A tryptophan ends the chain of this target, an SCP domain-containing protein from Paeniclostridium sordellii, and its broad ring lies in a site made mostly of loops. The binder is a 63-residue minibinder. All structures and outcomes here are computed, and none comes from an experiment.

Target sequence: MSGLSQETFNALNAFRQANGVAPLAYSSSEQSRANAQAEYNARTKTFGHDFDQISLGSGVADAQAYINQWANSEGHKNSMLDEMNTRGAVSVYKDSEGNYFVVASFGYDW

Starting binder: MKKLSLKEFLKEEKKFLKEVEKYKKEKTQESAEELRKAKRLMYLIRKANPEYAKNKRSYSDLF

Structure prediction before any mutation:
């Protein structure tokens, strides 16, 4: 997944590293989870998420804006900085009206 | 978190997996909260007992 999804995943990892947390390794399975949820959110006009995900809606194509928006919410910020998570991916889905549905999916090893 | 014997470690692993199955069956707020606690506990146990925690298994594969 290139473009805005890749930029957002990179921005998420930059945010983690700036806060002393190891970057997430890219995960194709987490990408599949994120893609499914972002597409569902766009189709249904919702902002829900499955387990170990965070989501948002935005009117702009701006990866750093997405990270900043999550960082302004303590719960979302804690999810982004959780050291238990070692893998992840991000999906950005643009609907036909110019709305962006963004999902970050996190993976945990046990 | 404490060092465990192999037997104790496997017992804790079994408890964690039981909470996963309970949540999958019940899907209540209570079972979700208990699973969250078990997930965190298992993470800490594995961190304290790295000799038993060599496999990397994806949590999302449990669902």
């Amino acid at each position: 997944m290139s473009g805005l999804s890749q930029e957002t995943f990179n921005a998420l990892n930059a945010f983690r590293q700036a806060n002393g947390v190891a970057p997430l390794a890219y995960s194709s399975s987490e990408q599949s989870r994120a893609n499914a949820q972002a597409e569902y959110n766009a189709r249904t006009k919702t902002f829900g998420h499955d387990f170990d995900q965070i989501s948002l809606g935005s009117g702009v194509a701006d990866a750093q804006a997405y990270i900043n928006q999550w960082a302004n919410s303590e719960g979302h910020k804690n999810s982004m900085l959780d050291e238990m998570n070692t893998r992840g991916a991000v999906s950005v889905y643009k609907d036909s009206e110019g709305n962006y549905f963004v999902v970050a999916s996190f993976g945990y090893d046990w | 978190m404490k060092k465990l014997s192999l037997k104790e470690f496997l017992k804790e692993e079994k408890k964690f997996l039981k909470e996963v199955e309970k949540y999958k069956k019940e899907k209540t707020q209570e079972s979700a909260e208990e699973l969250r606690k078990a997930k965190r506990l298992m993470y800490l146990i594995r961190k304290a007992n790295p000799e038993y925690a060599k496999n990397k298994r994806s949590y999302s594969d449990l669902f």

Initially, binder residues E13, F16 and L17 in the first helix, R46 in the second, and R57 and L62 in the tail loop gather around that tryptophan, W110. The second helix also meets target D52, M84 and Y108, while the tail reaches target F51. Each mutant is compared with the parent sequence, meaning the best design so far.

## Mutant 1: R36E

Binder R36, in the second helix, has no steady contact with the target. The R36E form is predicted to perform better than the parent sequence, and the substitution is kept. The new glutamate sits near target D52, where like charges would ordinarily repel, so the contacts do not explain the gain.

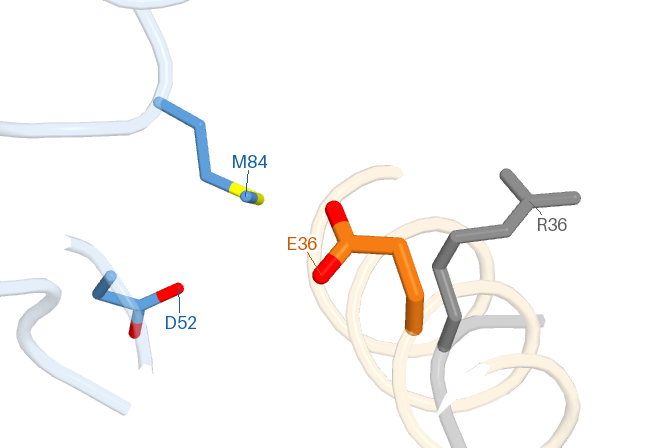
R36E near target D52 and M84, with the old side chain in gray, the new one in orange and target residues in blue. The close-ups each come from a single predicted structure, whose polar contacts are dashed; only those that persist from model to model count as bonds in the text.

## Mutant 2: R46L

Binder R46, also in the second helix, rests against target W110. In the prediction, R46L underperforms the parent sequence and is dropped. No reliable bound arrangement emerges. Arginine can lay its long chain and flat, charged tip along an aromatic ring, which leucine probably cannot imitate.

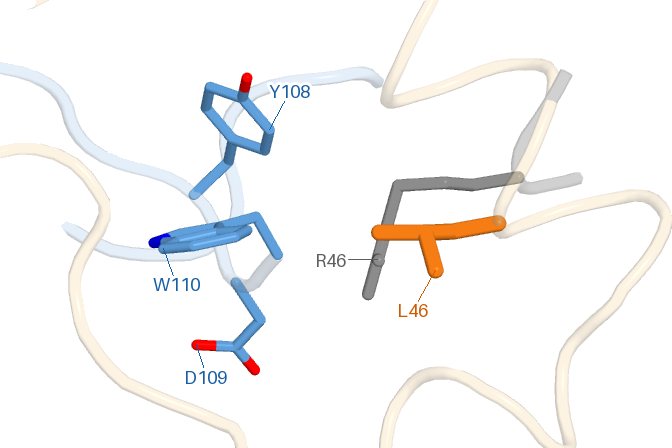
R46L with target Y108, D109 and W110.

## Mutant 3: Y43L

Binder Y43, a helical turn earlier, lies against target M84 and Y108 and makes a backbone hydrogen bond to Y108. With Y43L, predicted affinity falls sharply, so tyrosine stays. The binder can no longer be placed with confidence. Leucine is hydrophobic too, but likely lacks the reach and flat face to cover both neighbors.

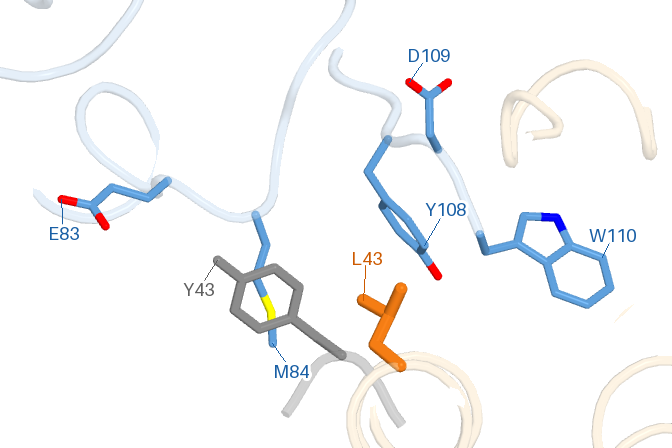
Y43L among target E83, M84, Y108, D109 and W110.

## Mutant 4: L62K

Binder L62, near the end of the tail, leans on target W110. The computed consequence of L62K for complex formation is a large loss, and it is discarded. The modelled binding mode is uncertain. Leucine's compact, branched shape may provide a fit that a long, flexible lysine cannot.

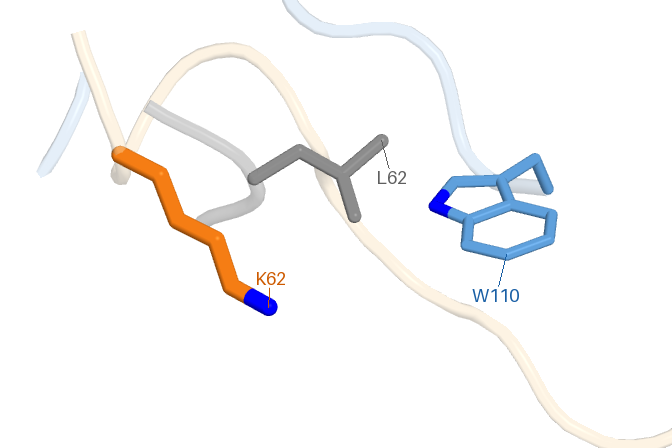
L62K, overlaid on the parent's pose, beside target W110.

## Mutant 5: F63S

The binder's last residue, F63, packs against target F51. Predicted binding strength for F63S is far lower than for the parent sequence, which is retained. No dependable complex appears. A small, polar serine presumably leaves F51 uncovered and the tail less firmly anchored.

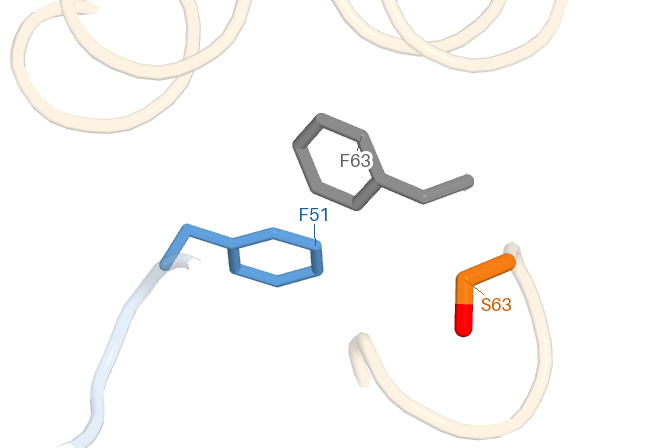
F63S next to target F51.

## Mutant 6: A32M

Binder A32, early in the second helix, makes no lasting target contact. Once A32M is made, the binder is expected to grip more tightly, and this mutant becomes the parent sequence.

Methionine reaches target H49 and D50. Binder Y23 also engages this loop, packing on D50 and hydrogen bonding to it and to the backbone of F51. Elsewhere, binder R40 loses contact with target M84, and binder Y43 and R57 give up hydrogen bonds to target Y108 and W110, respectively. The longer side chain seems to extend the interface enough to outweigh those losses.

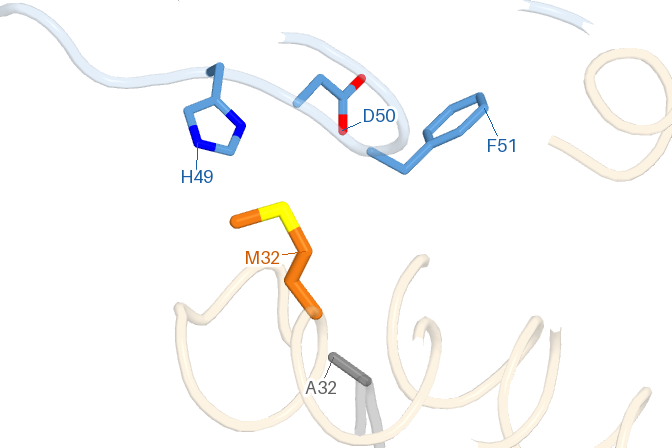
A32M beside target H49, D50 and F51.

## Mutant 7: L62M

Here the tail leucine against target W110 becomes methionine. The L62M form performs far worse than the parent sequence in the prediction and is set aside. Its position on the target is unresolved. Methionine is nonpolar and similar in size, which suggests that leucine's branching matters as well as its hydrophobicity.

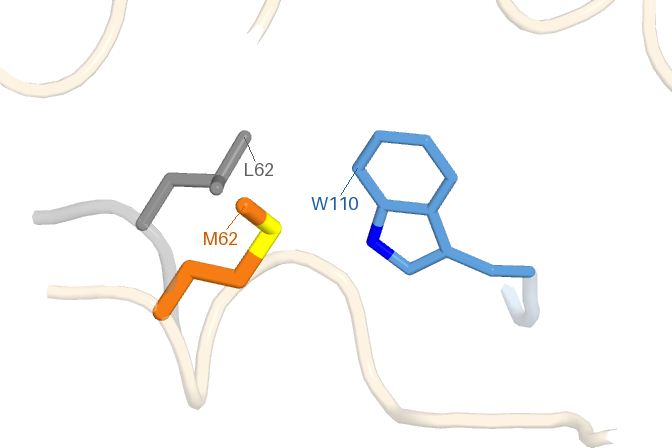
L62M beside target W110.

## Mutant 8: F16Y

Binder F16, in the first helix, also presses on target W110. F16Y is predicted to underperform the parent sequence by a wide margin, so phenylalanine remains. There is no convincing bound structure to inspect. Tyrosine adds only a hydroxyl, but that group may be crowded or buried without a hydrogen-bonding partner.

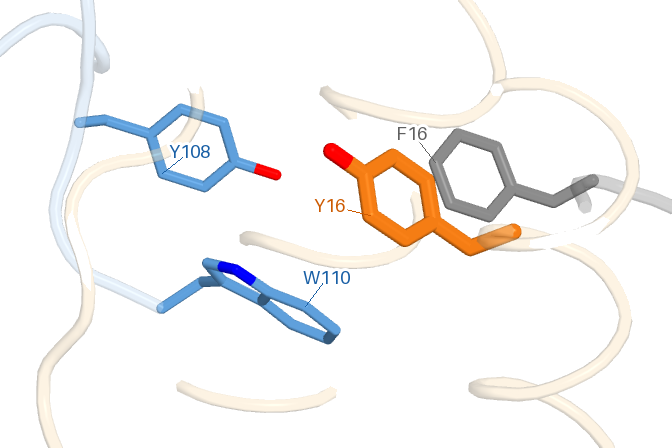
F16Y with target Y108 and W110.

## Mutant 9: K39M

Binder K39, in the second helix, forms a salt bridge with target D52 and lies along M84 and Y108. With K39M, modelled affinity falls, and lysine is kept.

Methionine packs against target F51 and D52 instead, with a backbone hydrogen bond to Y108. Binder L35 and E36 gain contact with F51, and E36 bonds to the backbone of D52. However, binder Y23 loses its packing on D50 and its bond to the F51 backbone, while binder K27 loses its salt bridge to D50. Without a polar tip to pair with D52, the binder apparently settles less favorably on this loop.

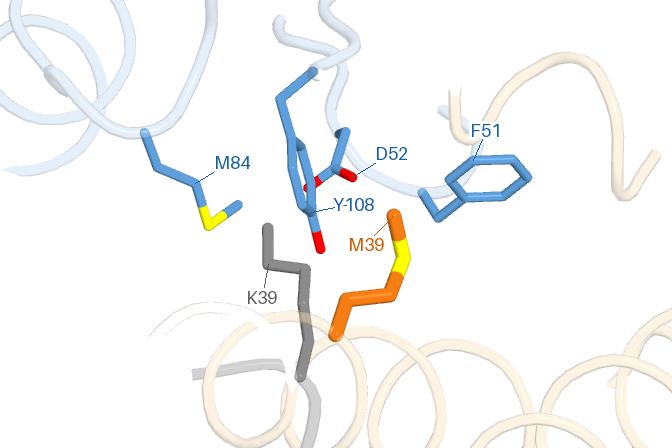
K39M among target F51, D52, M84 and Y108.

## Mutant 10: L62F

This substitution puts an aromatic ring where binder L62 meets target W110. For complex formation, L62F brings a large predicted loss and is not adopted. The calculation finds no trustworthy placement. Aromatic rings often pack well together, but phenylalanine may be too bulky or too flat for this space.

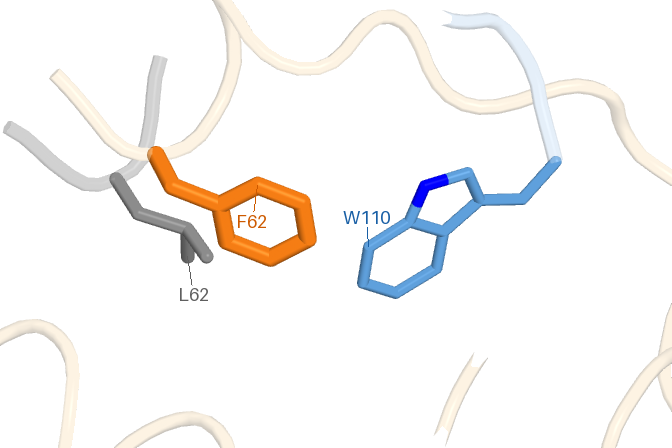
L62F beside target W110.

## Mutant 11: R40G

Binder R40, in the second helix, makes a salt bridge with target D82. Computed binding strength for R40G is much lower than for the parent sequence, so arginine stays. The complex is poorly defined. Glycine removes the charge pair and also tends to destabilize helices, and either effect could be responsible.

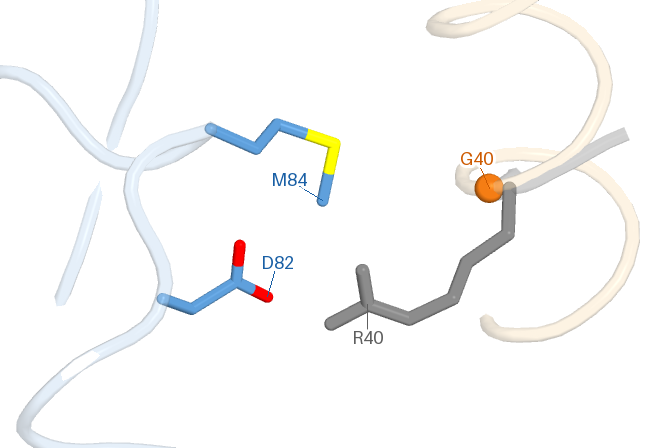
R40G near target D82 and M84.

## Mutant 12: L62E

Now an acidic side chain replaces binder L62 against target W110. Once L62E is made, the binder is predicted to hold the target far more loosely, and the mutant is dropped. Again the docking is uncertain. A carboxylate is costly to bury against a ring, but since nonpolar replacements also fare badly, the shared cause is probably the loss of leucine's particular fit.

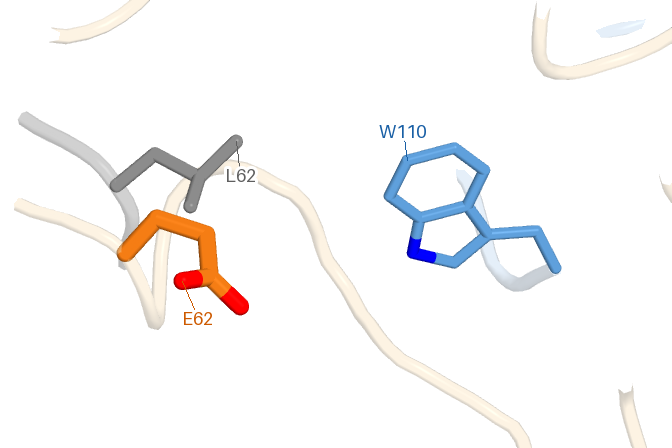
L62E beside target W110.

## Mutant 13: L10K

Binder L10, in the first helix, has no regular contact with the target. The L10K form is predicted to do better than the parent sequence and takes its place. Lysine makes no steady contact either, so the interface offers no explanation, and any benefit may be indirect.

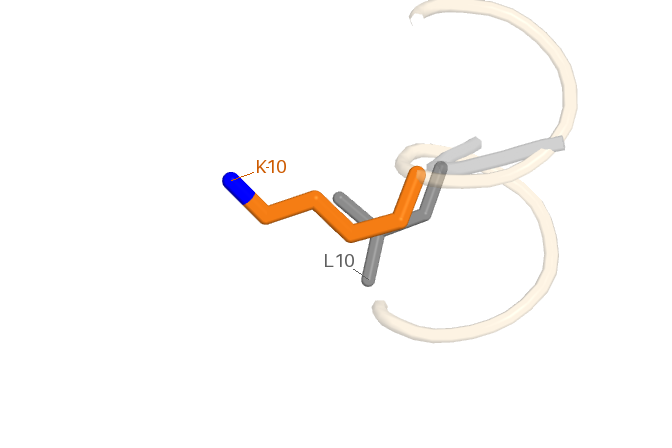
L10K, with no target residue close enough to be drawn.

## Mutant 14: K39Q

Binder K39 still pairs with target D52 and packs along M84 and Y108. In the calculation, K39Q outperforms the parent sequence and is carried forward.

Glutamine preserves the packing and hydrogen bonds to both D52 and Y108. Binder Y59 gains contact with target W110, and binder E36 no longer sits close to the like charge of D52. Taken with K39M, this suggests that the position needs a hydrogen-bonding tip, though not necessarily a positive charge.

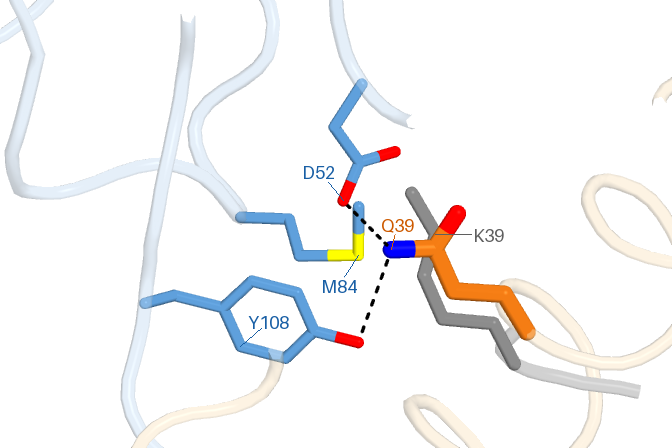
K39Q among target D52, M84 and Y108.

## Mutant 15: Q39A

Binder Q39 now links target D52 and Y108 while touching M84. With Q39A, predicted affinity drops steeply, so glutamine is retained. No well-supported complex results. Alanine has neither the length to pack here nor a polar group, and probably leaves a gap between the target's loops.

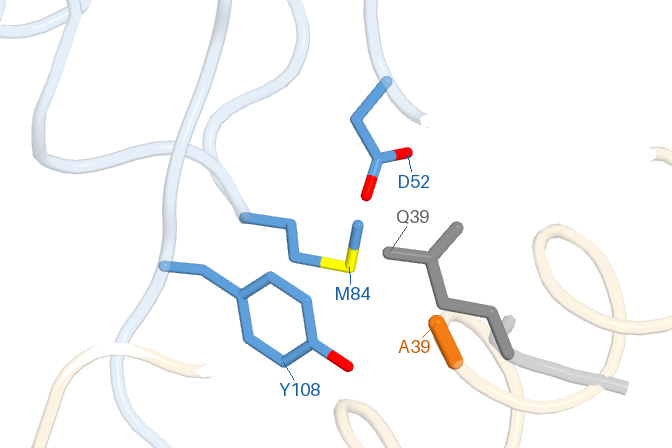
Q39A with target D52, M84 and Y108.

## Mutant 16: R46L

Binder R46 still lies on target W110, and R46L is now tested in a parent sequence that has changed since mutant 2. The computed effect on complex formation is a large loss, and arginine stays.

Leucine does touch W110, as does binder E13, and binder M32 and L35 gain contact with target F51. But binder Y23 loses its hydrogen bond to the F51 backbone, Q39 loses its bond to target Y108, and Y59 leaves target D52. Merely touching W110 seems insufficient, and arginine's reach may help keep the wider interface aligned.

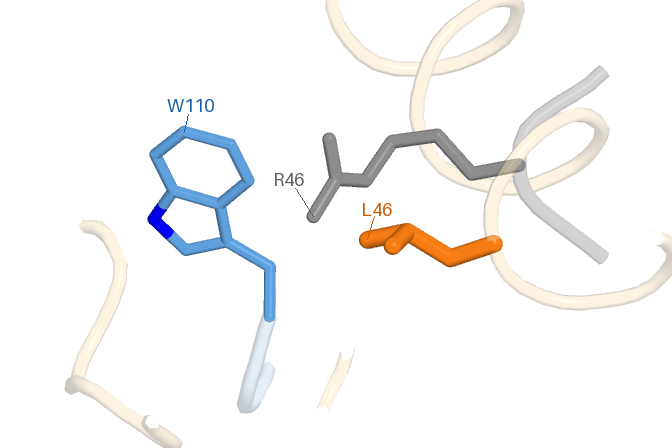
R46L beside target W110.

## What the target wants

The best design is mutant 14, which carries L10K/A32M/R36E/K39Q. It is predicted to bind far better than the starting design, with a confidently modelled interface.

Final binder: MKKLSLKEFKKEEKKFLKEVEKYKKEKTQESMEELEKAQRLMYLIRKANPEYAKNKRSYSDLF

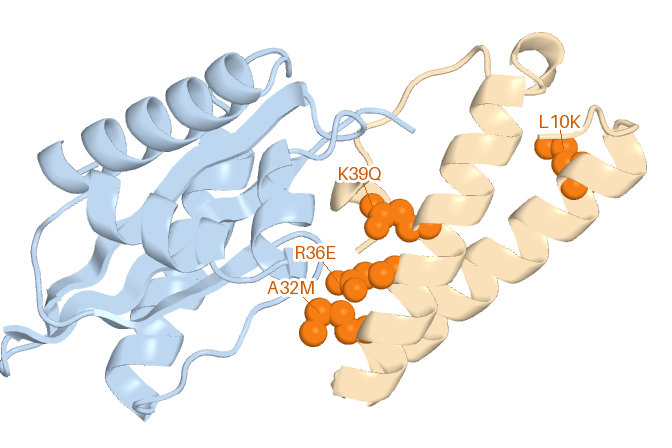
The final complex, with the target in pale blue, the binder in pale orange and side chains that differ from the start as orange spheres.

The predictions favor a closely fitted enclosure for target W110, built from binder F16, L17, M42, R46, R57, Y59 and L62. The tested positions prefer phenylalanine at 16, arginine at 46 and leucine at 62. Aromatic side chains suit binder position 43, against target M84 and Y108, and position 63, against F51. The tail also makes backbone hydrogen bonds from R57 to target W110 and from Y59 to Y108, though neither is tested by substitution.

Around this core, the predictions favor polar partners for the target's acidic residues: glutamine at binder position 39 for D52, arginine at 40 for D82, and, also untested, Y23 and K27 for D50. Methionine at 32 extends the interface to target H49. K10 and E36 are favored for reasons the contacts do not reveal.

The changes to avoid, by these predictions, are shortening the side chains at 39, 40, 43, 46 or 63, removing the polar tip at 39, and reshaping those around W110, where even F16Y and L62M are costly.